Designing a minibinder against a eukaryotic globin-family protein

Our target is a eukaryotic protein with a globin-family domain, and the sequence we use may be only part of the full protein. The site is mostly helical. It includes the aromatic residues F20, F76 and F145, the aliphatic L96, I97 and M152, the charged D23, D24 and R80, and a loop running from G92 to A95.

Here is the target: MQSLQEKASEWSGVANGDAFAIDDGNVFEALGGTTQPFVDLSTNFYTRVYEDEEEWFRQIFAGSKKEDAIQNQYEFLVQRMGGPQLFSQRRGHPALIARHRPFPVTHKAAERWLHHMQQAVDTTESIDAGTKTKMMNFFRHTAYFLVAGNEMTRQGHGTSCKCKHGESKPAE

And here is our 82-residue starting binder: SIEELIAKYIGLSLKELIKLLKSGKITEDEFFKIYEAAAKREFLRLMAENKGDPEAQKRIAREHRRIVRQADTYDVETLELQ

The two are predicted to dock like this:
Amino acid sequence: MQSLQEKASEWSGVANGDAFAIDDGNVFEALGGTTQPFVDLSTNFYTRVYEDEEEWFRQIFAGSKKEDAIQNQYEFLVQRMGGPQLFSQRRGHPALIARHRPFPVTHKAAERWLHHMQQAVDTTESIDAGTKTKMMNFFRHTAYFLVAGNEMTRQGHGTSCKCKHGESKPAE
Amino acid sequence: SIEELIAKYIGLSLKELIKLLKSGKITEDEFFKIYEAAAKREFLRLMAENKGDPEAQKRIAREHRRIVRQADTYDVETLELQ
């Protein structure tokens, strides 16, 4: 059986090395050492998600307020990309697989999520083109990592929900 | 493997560390800080050992980033399934 990282690389088309290129430097500092670029990105993204015409996709996010989803995501991205530990200080360990377990993290959902994220990244002018490329490689690989993790836990536990650990909408 | 690094730098098996968490002796946040500290100690050792070899240092840094990312994606239940 392939590892979760091998599945993520295969399904995303992003090699593990390229997925982690975002960590070659400190993106938070490179973007000016403030949260604002990440706030802008997450705002652009969730505006698209909450206005998506496809009801099946919008319903994935219906349990959270748009403003809370934005805050959870930009705090995680800041923390993940070299900034302060904003997510962990407020919400504890990211535990991305567990926090996504209550949601239908399918290939189709990941593809639509990535479409919106690509558009949000492209329209966030405070992020340079090189950083945009690295971010999208990270997002693509991570999205399929979560699809693979969701499939693994469903096979190991059947379909029972462990929602108490994933009640909020974390980044990715 | 992170199990080997926890044993090397912490002196406990991964199963023993999970038992400490489940018994309430450490928090989940403390669990993952210990996990990451073991990885960081090995990273720093390998970087020092390979001073003057930039290609080896790039490989070491990429592996360290991969381990740190795993810490962010996993929870204790998922680690027990692995």
């Amino acid at each position: 059986m392939q590892s979760l990282q091998e599945k993520a690389s295969e399904w995303s088309g992003v090699a593990n090395g390229d997925a982690f290129a975002i960590d070659d430097g400190n993106v938070f500092e490179a973007l000016g050492g403030t949260t604002q670029p990440f706030v802008d990105l997450s705002t652009n993204f969730y505006t698209r998600v909450y206005e998506d015409e496809e009801e099946w996709f919008r319903q994935i996010f219906a349990g959270s307020k748009k403003e809370d989803a934005i805050q959870n995501q930009y705090e995680f991205l800041v923390q993940r990309m070299g900034g302060p530990q904003l997510f962990s200080q407020r919400r504890g360990h990211p535990a991305l697989i567990a926090r996504h377990r209550p949601f239908p993290v399918t290939h189709k959902a990941a593809e639509r999520w990535l479409h919106h994220m690509q558009q949000a990244v492209d329209t966030t002018e405070s992020i340079d083109a090189g950083t945009k490329t690295k971010m999208m490689n990270f997002f693509r690989h991570t999205a399929y990592f979560l699809v693979a993790g969701n499939e693994m836990t469903r096979q190991g536990h059947g379909t029972s929900c462990k929602c108490k650990h994933g009640e909020s909408k974390p980044a990715e | 493997s992170i199990e080997e690094l926890i044993a090397k730098y912490i002196g406990l098996s991964l199963k023993e560390l999970i038992k400490l968490l489940k018994s309430g002796k450490i928090t989940e946040d403390e669990f993952f800080k210990i996990y990451e500290a073991a990885a960081k100690r090995e990273f720093l050792r390998l970087m020092a050992e390979n001073k003057g070899d930039p290609e080896a240092q790039k490989r070491i840094a990429r592996e360290h980033r991969r381990i740190v990312r795993q810490a962010d994606t996993y929870d204790v239940e998922t680690l027990e399934l692995q």

All structures and outcomes here are computed, so a change in binding is always a prediction and never a measurement.

The binder meets the site with its third, fourth and fifth helices and the loop joining the last two. A script chooses the changes, and each variant is built on the current lead and compared with it. Changes always refer to the binder, and the residues they contact belong to the target.

1. We begin with R69L/E77N. R69, in helix 4, only grazes the target's R80, while E77, in helix 5, forms a salt bridge with R101. The variant is predicted to bind worse. Its placement is too uncertain to read contacts from, but neutral asparagine cannot form a salt bridge, which may be part of the cost.

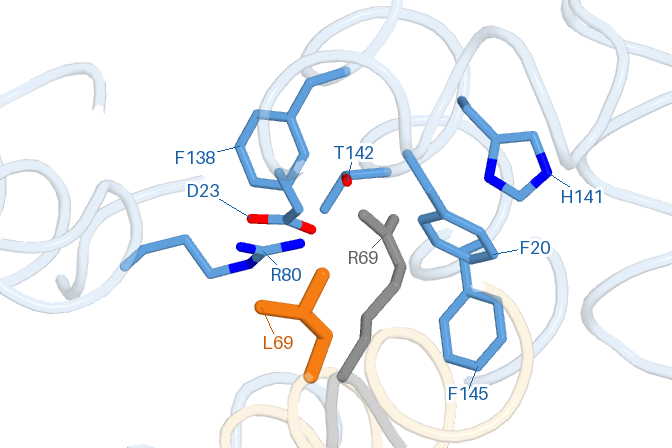
R69L, overlaid on the earlier design's pose near F20, R80 and F145, with the old side chain gray, the new one orange and target residues blue. The close-ups each come from a single predicted structure, whose polar contacts are dashed; the description keeps to bonds found in a majority of the models.

2. Next comes R66N/R69Q/E77A. R66, in helix 4, lies against F20; R69 grazes R80, and E77 pairs with R101. Predicted binding is reduced, again without a reliable pose. The salt bridge is removed once more, and short, polar asparagine probably covers an aromatic ring less well than arginine does.

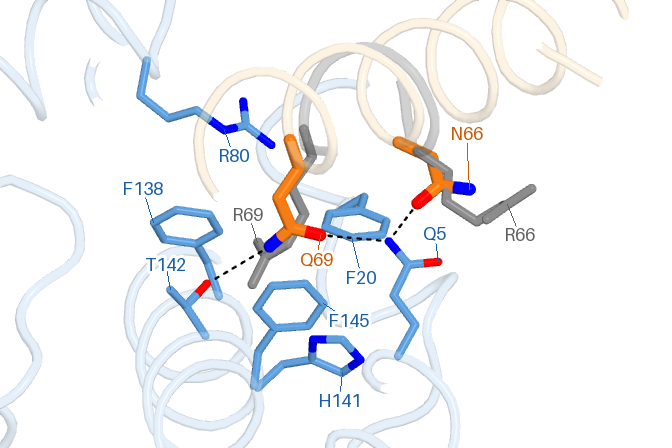
R69Q and R66N, with the target's Q5, F20, R80 and F145.

3. In R62Q/R66M/L81K, R66 is our contact with F20, while R62 in helix 4 brushes G17 and L81 in helix 5 brushes T153. Predicted affinity is higher, and this becomes the current lead. M66 keeps the F20 contact, and Q62 and K81 remain peripheral. D72 leaves P94, but R65 now reaches F20 and R69 hydrogen-bonds to H141. Better coverage of F20 may help, though we cannot credit any single change.

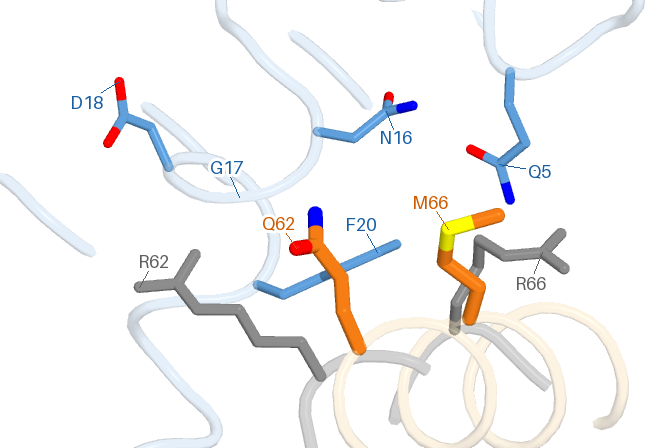
R66M and R62Q, with the target's N16, G17 and F20.

4. Now consider E28D/D75E/E77R. E28, in helix 3, rests on H93. The loop residue D75 touches A98, both D75 and E77 pair with R101, and E77 also hydrogen-bonds to H157. This variant is predicted to bind much worse and cannot be placed with confidence. Putting a positive charge where an acid faced R101 is a plausible cause.

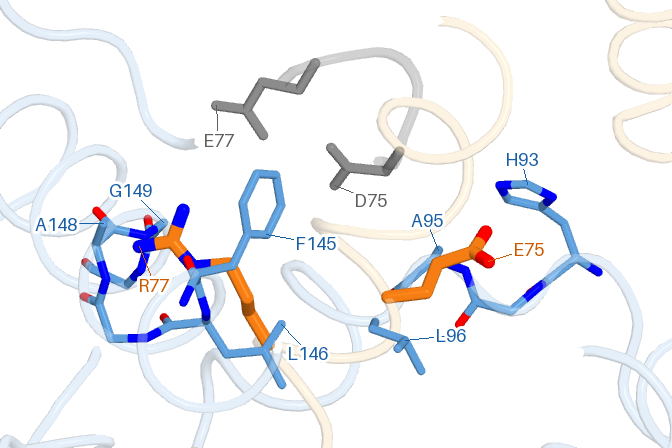
D75E and E77R, overlaid on the earlier design's pose, with the target's H93 to L96 and F145.

5. R69V/Y74H/E77K alters a broad stretch of the interface. In the current lead, R69 touches F20 and F138 and hydrogen-bonds to H141 and T142, close to the like-charged R80. Y74, in the loop, lies against L4, I97 and F145, and E77 binds R101 and H157. Predicted affinity is far lower, with no dependable pose. Histidine offers less nonpolar surface than tyrosine, and lysine reverses the charge at 77; either could contribute.

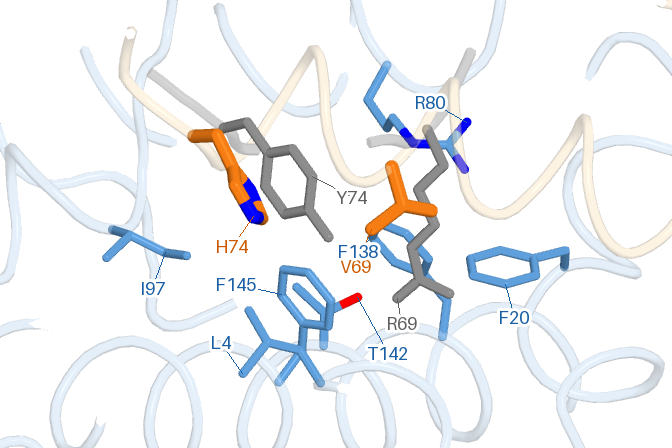
R69V and Y74H, with the target's L4, F20, I97 and F145.

6. With R65N/R69M/K81V, we replace R65, which lies on F20 and forms a salt bridge with D24, along with R69 and its hydrogen bonds to H141 and T142. K81 only skims M152, T153 and H157. The combination is computed to be strongly unfavorable. The pose is uncertain, but losing both arginines' polar contacts with nothing to compensate is a possible explanation.

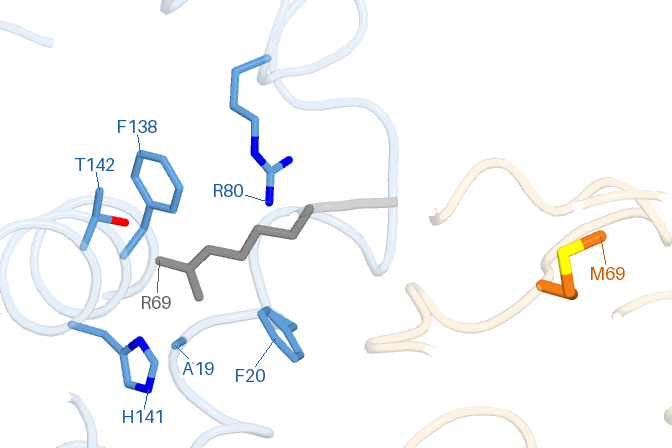
R69M, overlaid on the earlier design's pose, with the target's F20, R80, H141 and T142.

7. R69K/E77K puts lysine in place of both the arginine that bonds to H141 and T142 and the glutamate that pairs with R101. Predicted binding is reduced, and the binder has no well-defined position. Lysine keeps the charge at 69, though with a different hydrogen-bonding geometry, and at 77 it would be expected to repel R101.

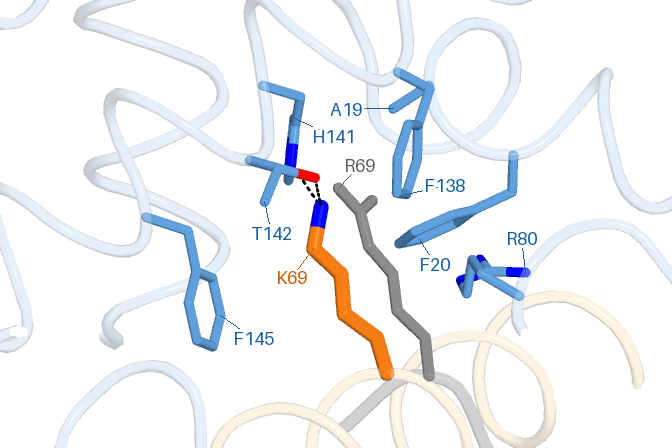
R69K, with the target's F20, R80, H141 and T142.

8. We turn to D72W/T73L/Q82E. At the end of helix 4, D72 makes a backbone hydrogen bond with A95. T73 makes similar bonds with L96 and I97 and rests against them and F145, while the terminal Q82 grazes L4. The variant is predicted to bind better and becomes the current lead. W72 lies against F76, R80, P94, L96, F138 and T142, and L73 against L96 and F145, with the backbone bonds preserved. E82 stays marginal, and R69 trades its bond to T142 for one to the A19 backbone. The likeliest reason is that tryptophan fills a largely nonpolar space that aspartate left empty, although it is not tested alone.

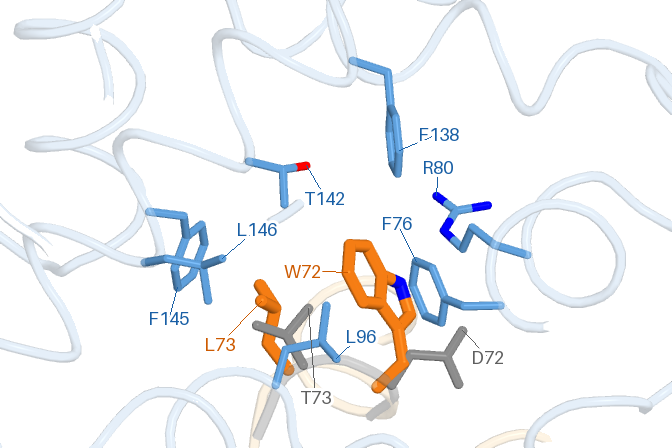
D72W and T73L, with the target's F76, R80, L96, F138 and F145.

9. What about D29N/Y74L? D29, in helix 3, hydrogen-bonds to S88 and touches G92 and H93, and Y74 spans L4, I97 and F145. The pair is predicted to be harmful. N29 bonds to the H93 backbone instead. L74 keeps a backbone hydrogen bond to H93 and still touches F145, but misses L4 and I97, and R69 loses contact with F145. Leucine seems too small to replace the ring here.

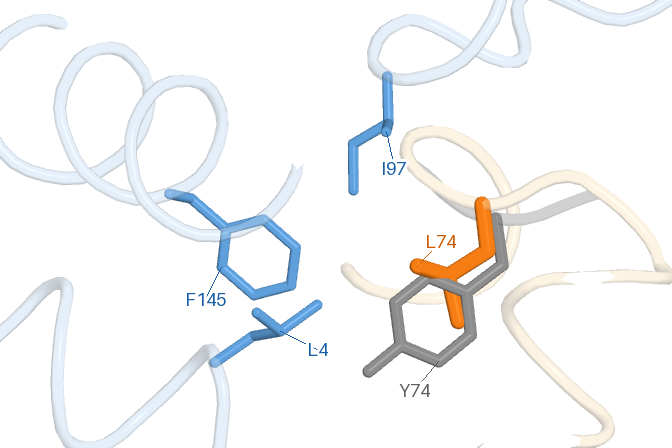
Y74L, with the target's L4, I97 and F145.

10. D29A/K33A/R69L takes in D29, with its bond to S88, and its helix neighbor K33, which skims Q85 and S88. R69 currently touches F20 and F145 and bonds to H141 and the A19 backbone. Predicted binding is sharply reduced, and no trustworthy pose emerges. None of the new side chains can hydrogen-bond, so the loss may come from either helix.

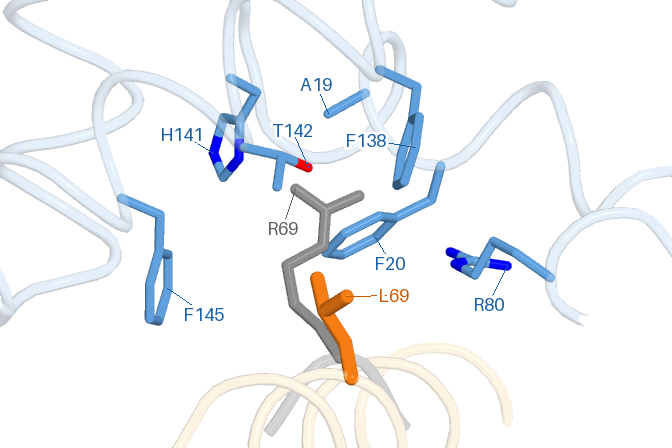
R69L, with the target's A19, F20, H141 and F145.

11. In R69A/Q70N, R69 has those same contacts and still sits near R80, while Q70 has no consistent partner. Predicted binding is improved, and we carry both changes forward. A69 touches only F20, N70 hydrogen-bonds to Q5 and lies against F145, and T78 gains contact with I97. So R69's hydrogen bonds are dispensable here. Alanine may relieve repulsion from R80 or crowding beside W72, but asparagine's new contacts could equally explain the gain.

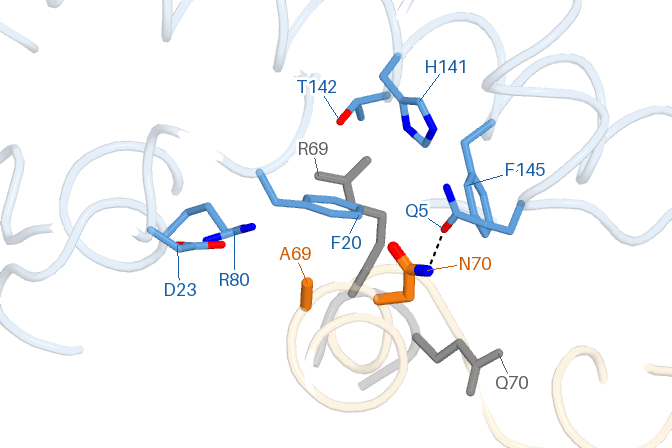
R69A and Q70N, with the target's Q5, F20, R80 and F145.

12. M66R/A69R restores two of the starting arginines. M66 lies against Q5, N16 and F20, and A69 against F20. Predicted affinity is much lower, and the placement is unreliable. Bulk and positive charge returning near R80 may be responsible, but this variant cannot separate the two positions.

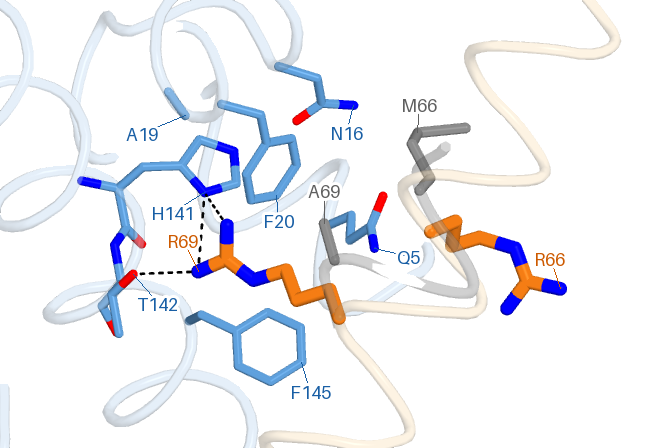
A69R and M66R, with the target's Q5, N16, F20 and F145.

13. F32L/A69M/D75N involves three separate contacts: F32 in helix 3 with H93, A69 with F20, and D75 with A98. It is computed to be very unfavorable, with no convincing pose. We lose an aromatic partner for H93, add bulk at 69 and remove a negative charge, and any of these could matter.

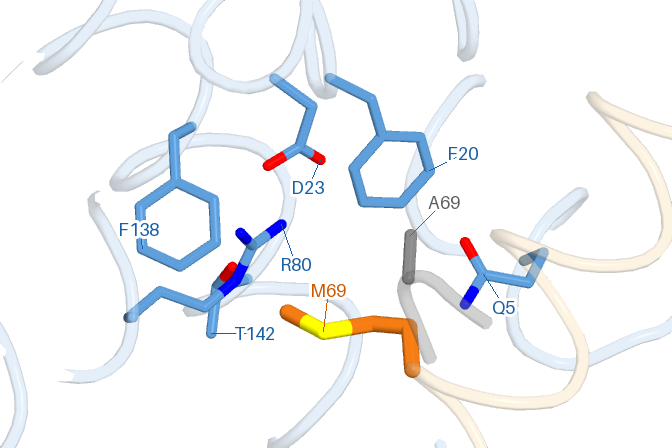
A69M, with the target's F20, D23, R80 and F138.

14. Next is D29L/E77K/T78V. D29 now only brushes S88 and H93, E77 pairs with R101, and T78 in helix 5 rests on I97 and M152. This variant is predicted to bind far worse. L29 settles against S88 and H93, and V78 keeps threonine's contacts, but K77 finds no stable partner. Y74 and E82 both lose hold of L4. The charge reversal is the leading suspect, since the other two positions stay engaged.

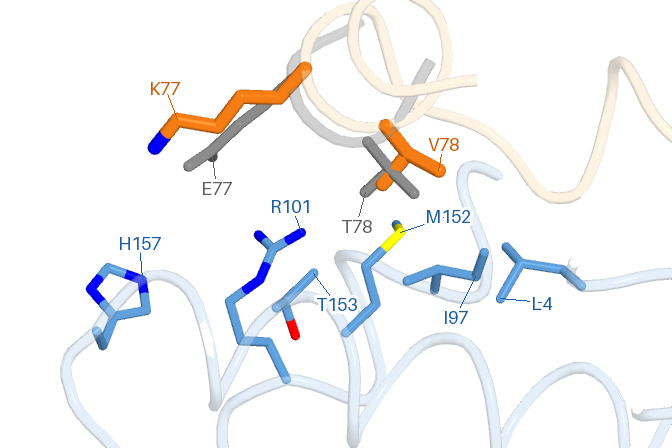
T78V and E77K, with the target's I97, R101, M152 and H157.

15. For E36R/A69R, E36 in helix 3 has no regular contact, and A69 touches F20. Predicted affinity is lower. R36 just reaches H93, while R69 lies against F20, F138 and H141 and hydrogen-bonds to H141, T142 and the F138 backbone. These added contacts do not explain the result. Perhaps confining a charged side chain here costs more than its bonds repay.

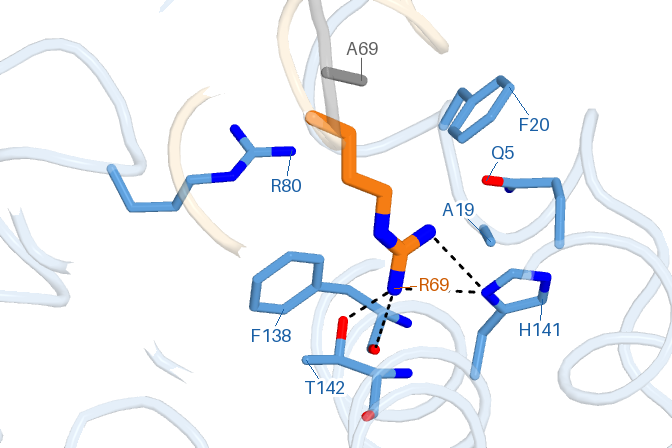
A69R, with the target's F20, R80, F138, H141 and T142.

16. A69P/E82R replaces the alanine beside F20 and the terminal glutamate, which touches L4 and bonds to its backbone. The changes are predicted to be very harmful, and the pose is in doubt. Proline lacks the backbone NH that a helix needs, so it may distort helix 4 just ahead of W72.

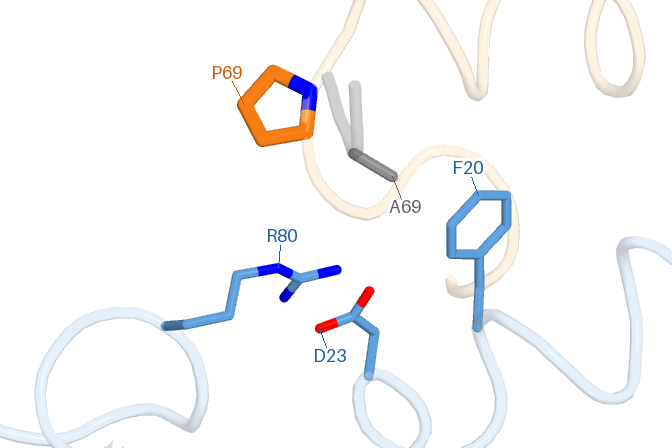
A69P, overlaid on the earlier design's pose, with the target's F20, D23 and R80.

17. In Q62R/M66R, Q62 has no lasting contact, and M66 lies against Q5, N16 and F20. The variant is predicted to bind much better and becomes the current lead. R62 rests against D23 and D24, and R66 against F20. R65 leaves F20 and D24 to bond with the D23 backbone. In helix 3, E28 leaves H93, D29 bonds to the H93 backbone, and E36 bonds to Q85. Positive charge near the two aspartates plausibly helps. M66R also appeared in variant 12, which suggests that its effect depends on its neighbors, or that A69R caused that loss.

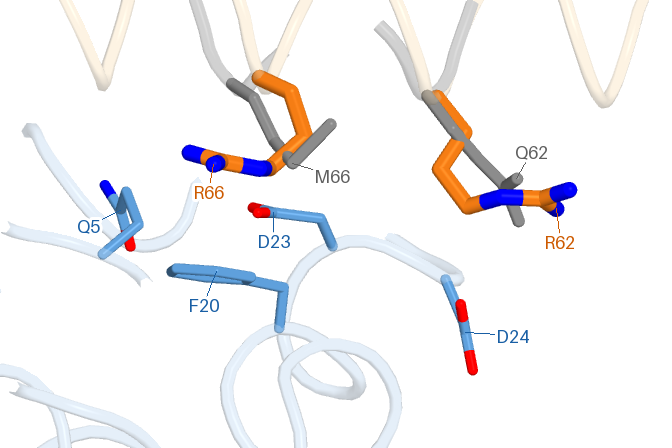
M66R and Q62R, with the old binder overlaid on the new pose beside the target's F20, D23 and D24.

That last variant is our best overall, with a confidently modelled interface and much higher predicted affinity than the start. Since positions 62 and 66 have returned to arginine, its net changes are R69A/Q70N/D72W/T73L/L81K/Q82E.

Here is its sequence: SIEELIAKYIGLSLKELIKLLKSGKITEDEFFKIYEAAAKREFLRLMAENKGDPEAQKRIAREHRRIVANAWLYDVETLEKE

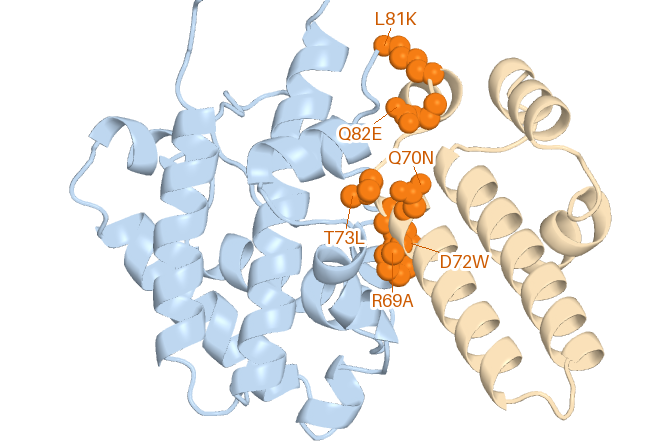
The final complex, with the target pale blue, the binder pale orange and side chains that differ from the start as orange spheres.

So what does this target want? Remembering that every variant combines changes, the predictions favor a nonpolar center at binder positions 72 to 74. That means a large aromatic at 72 against the target's F76, R80 and P94, leucine at 73 against L96 and F145, and tyrosine at 74 across I97 and F145. Backbone hydrogen bonds from this stretch to H93, A95, L96 and I97 hold it in register.

Around that center, they favor arginines at binder positions 62, 65 and 66, facing the target's D23, D24 and F20. Position 69 does best as a small alanine, which ends up against R80, together with asparagine at 70 bonding to Q5. Helix 3 offers F32 to H93, with hydrogen-bonding side chains at 29 and 36, while D75 meets A98 and T78 and K81 cover M152.

The predictions argue against proline at 69, against bulk there once W72 and N70 are in place, and against a smaller side chain at 74. They also favor keeping glutamate at 77: every variant that replaces it is predicted to bind worse, although its salt bridge to R101 is not among the final design's modelled contacts.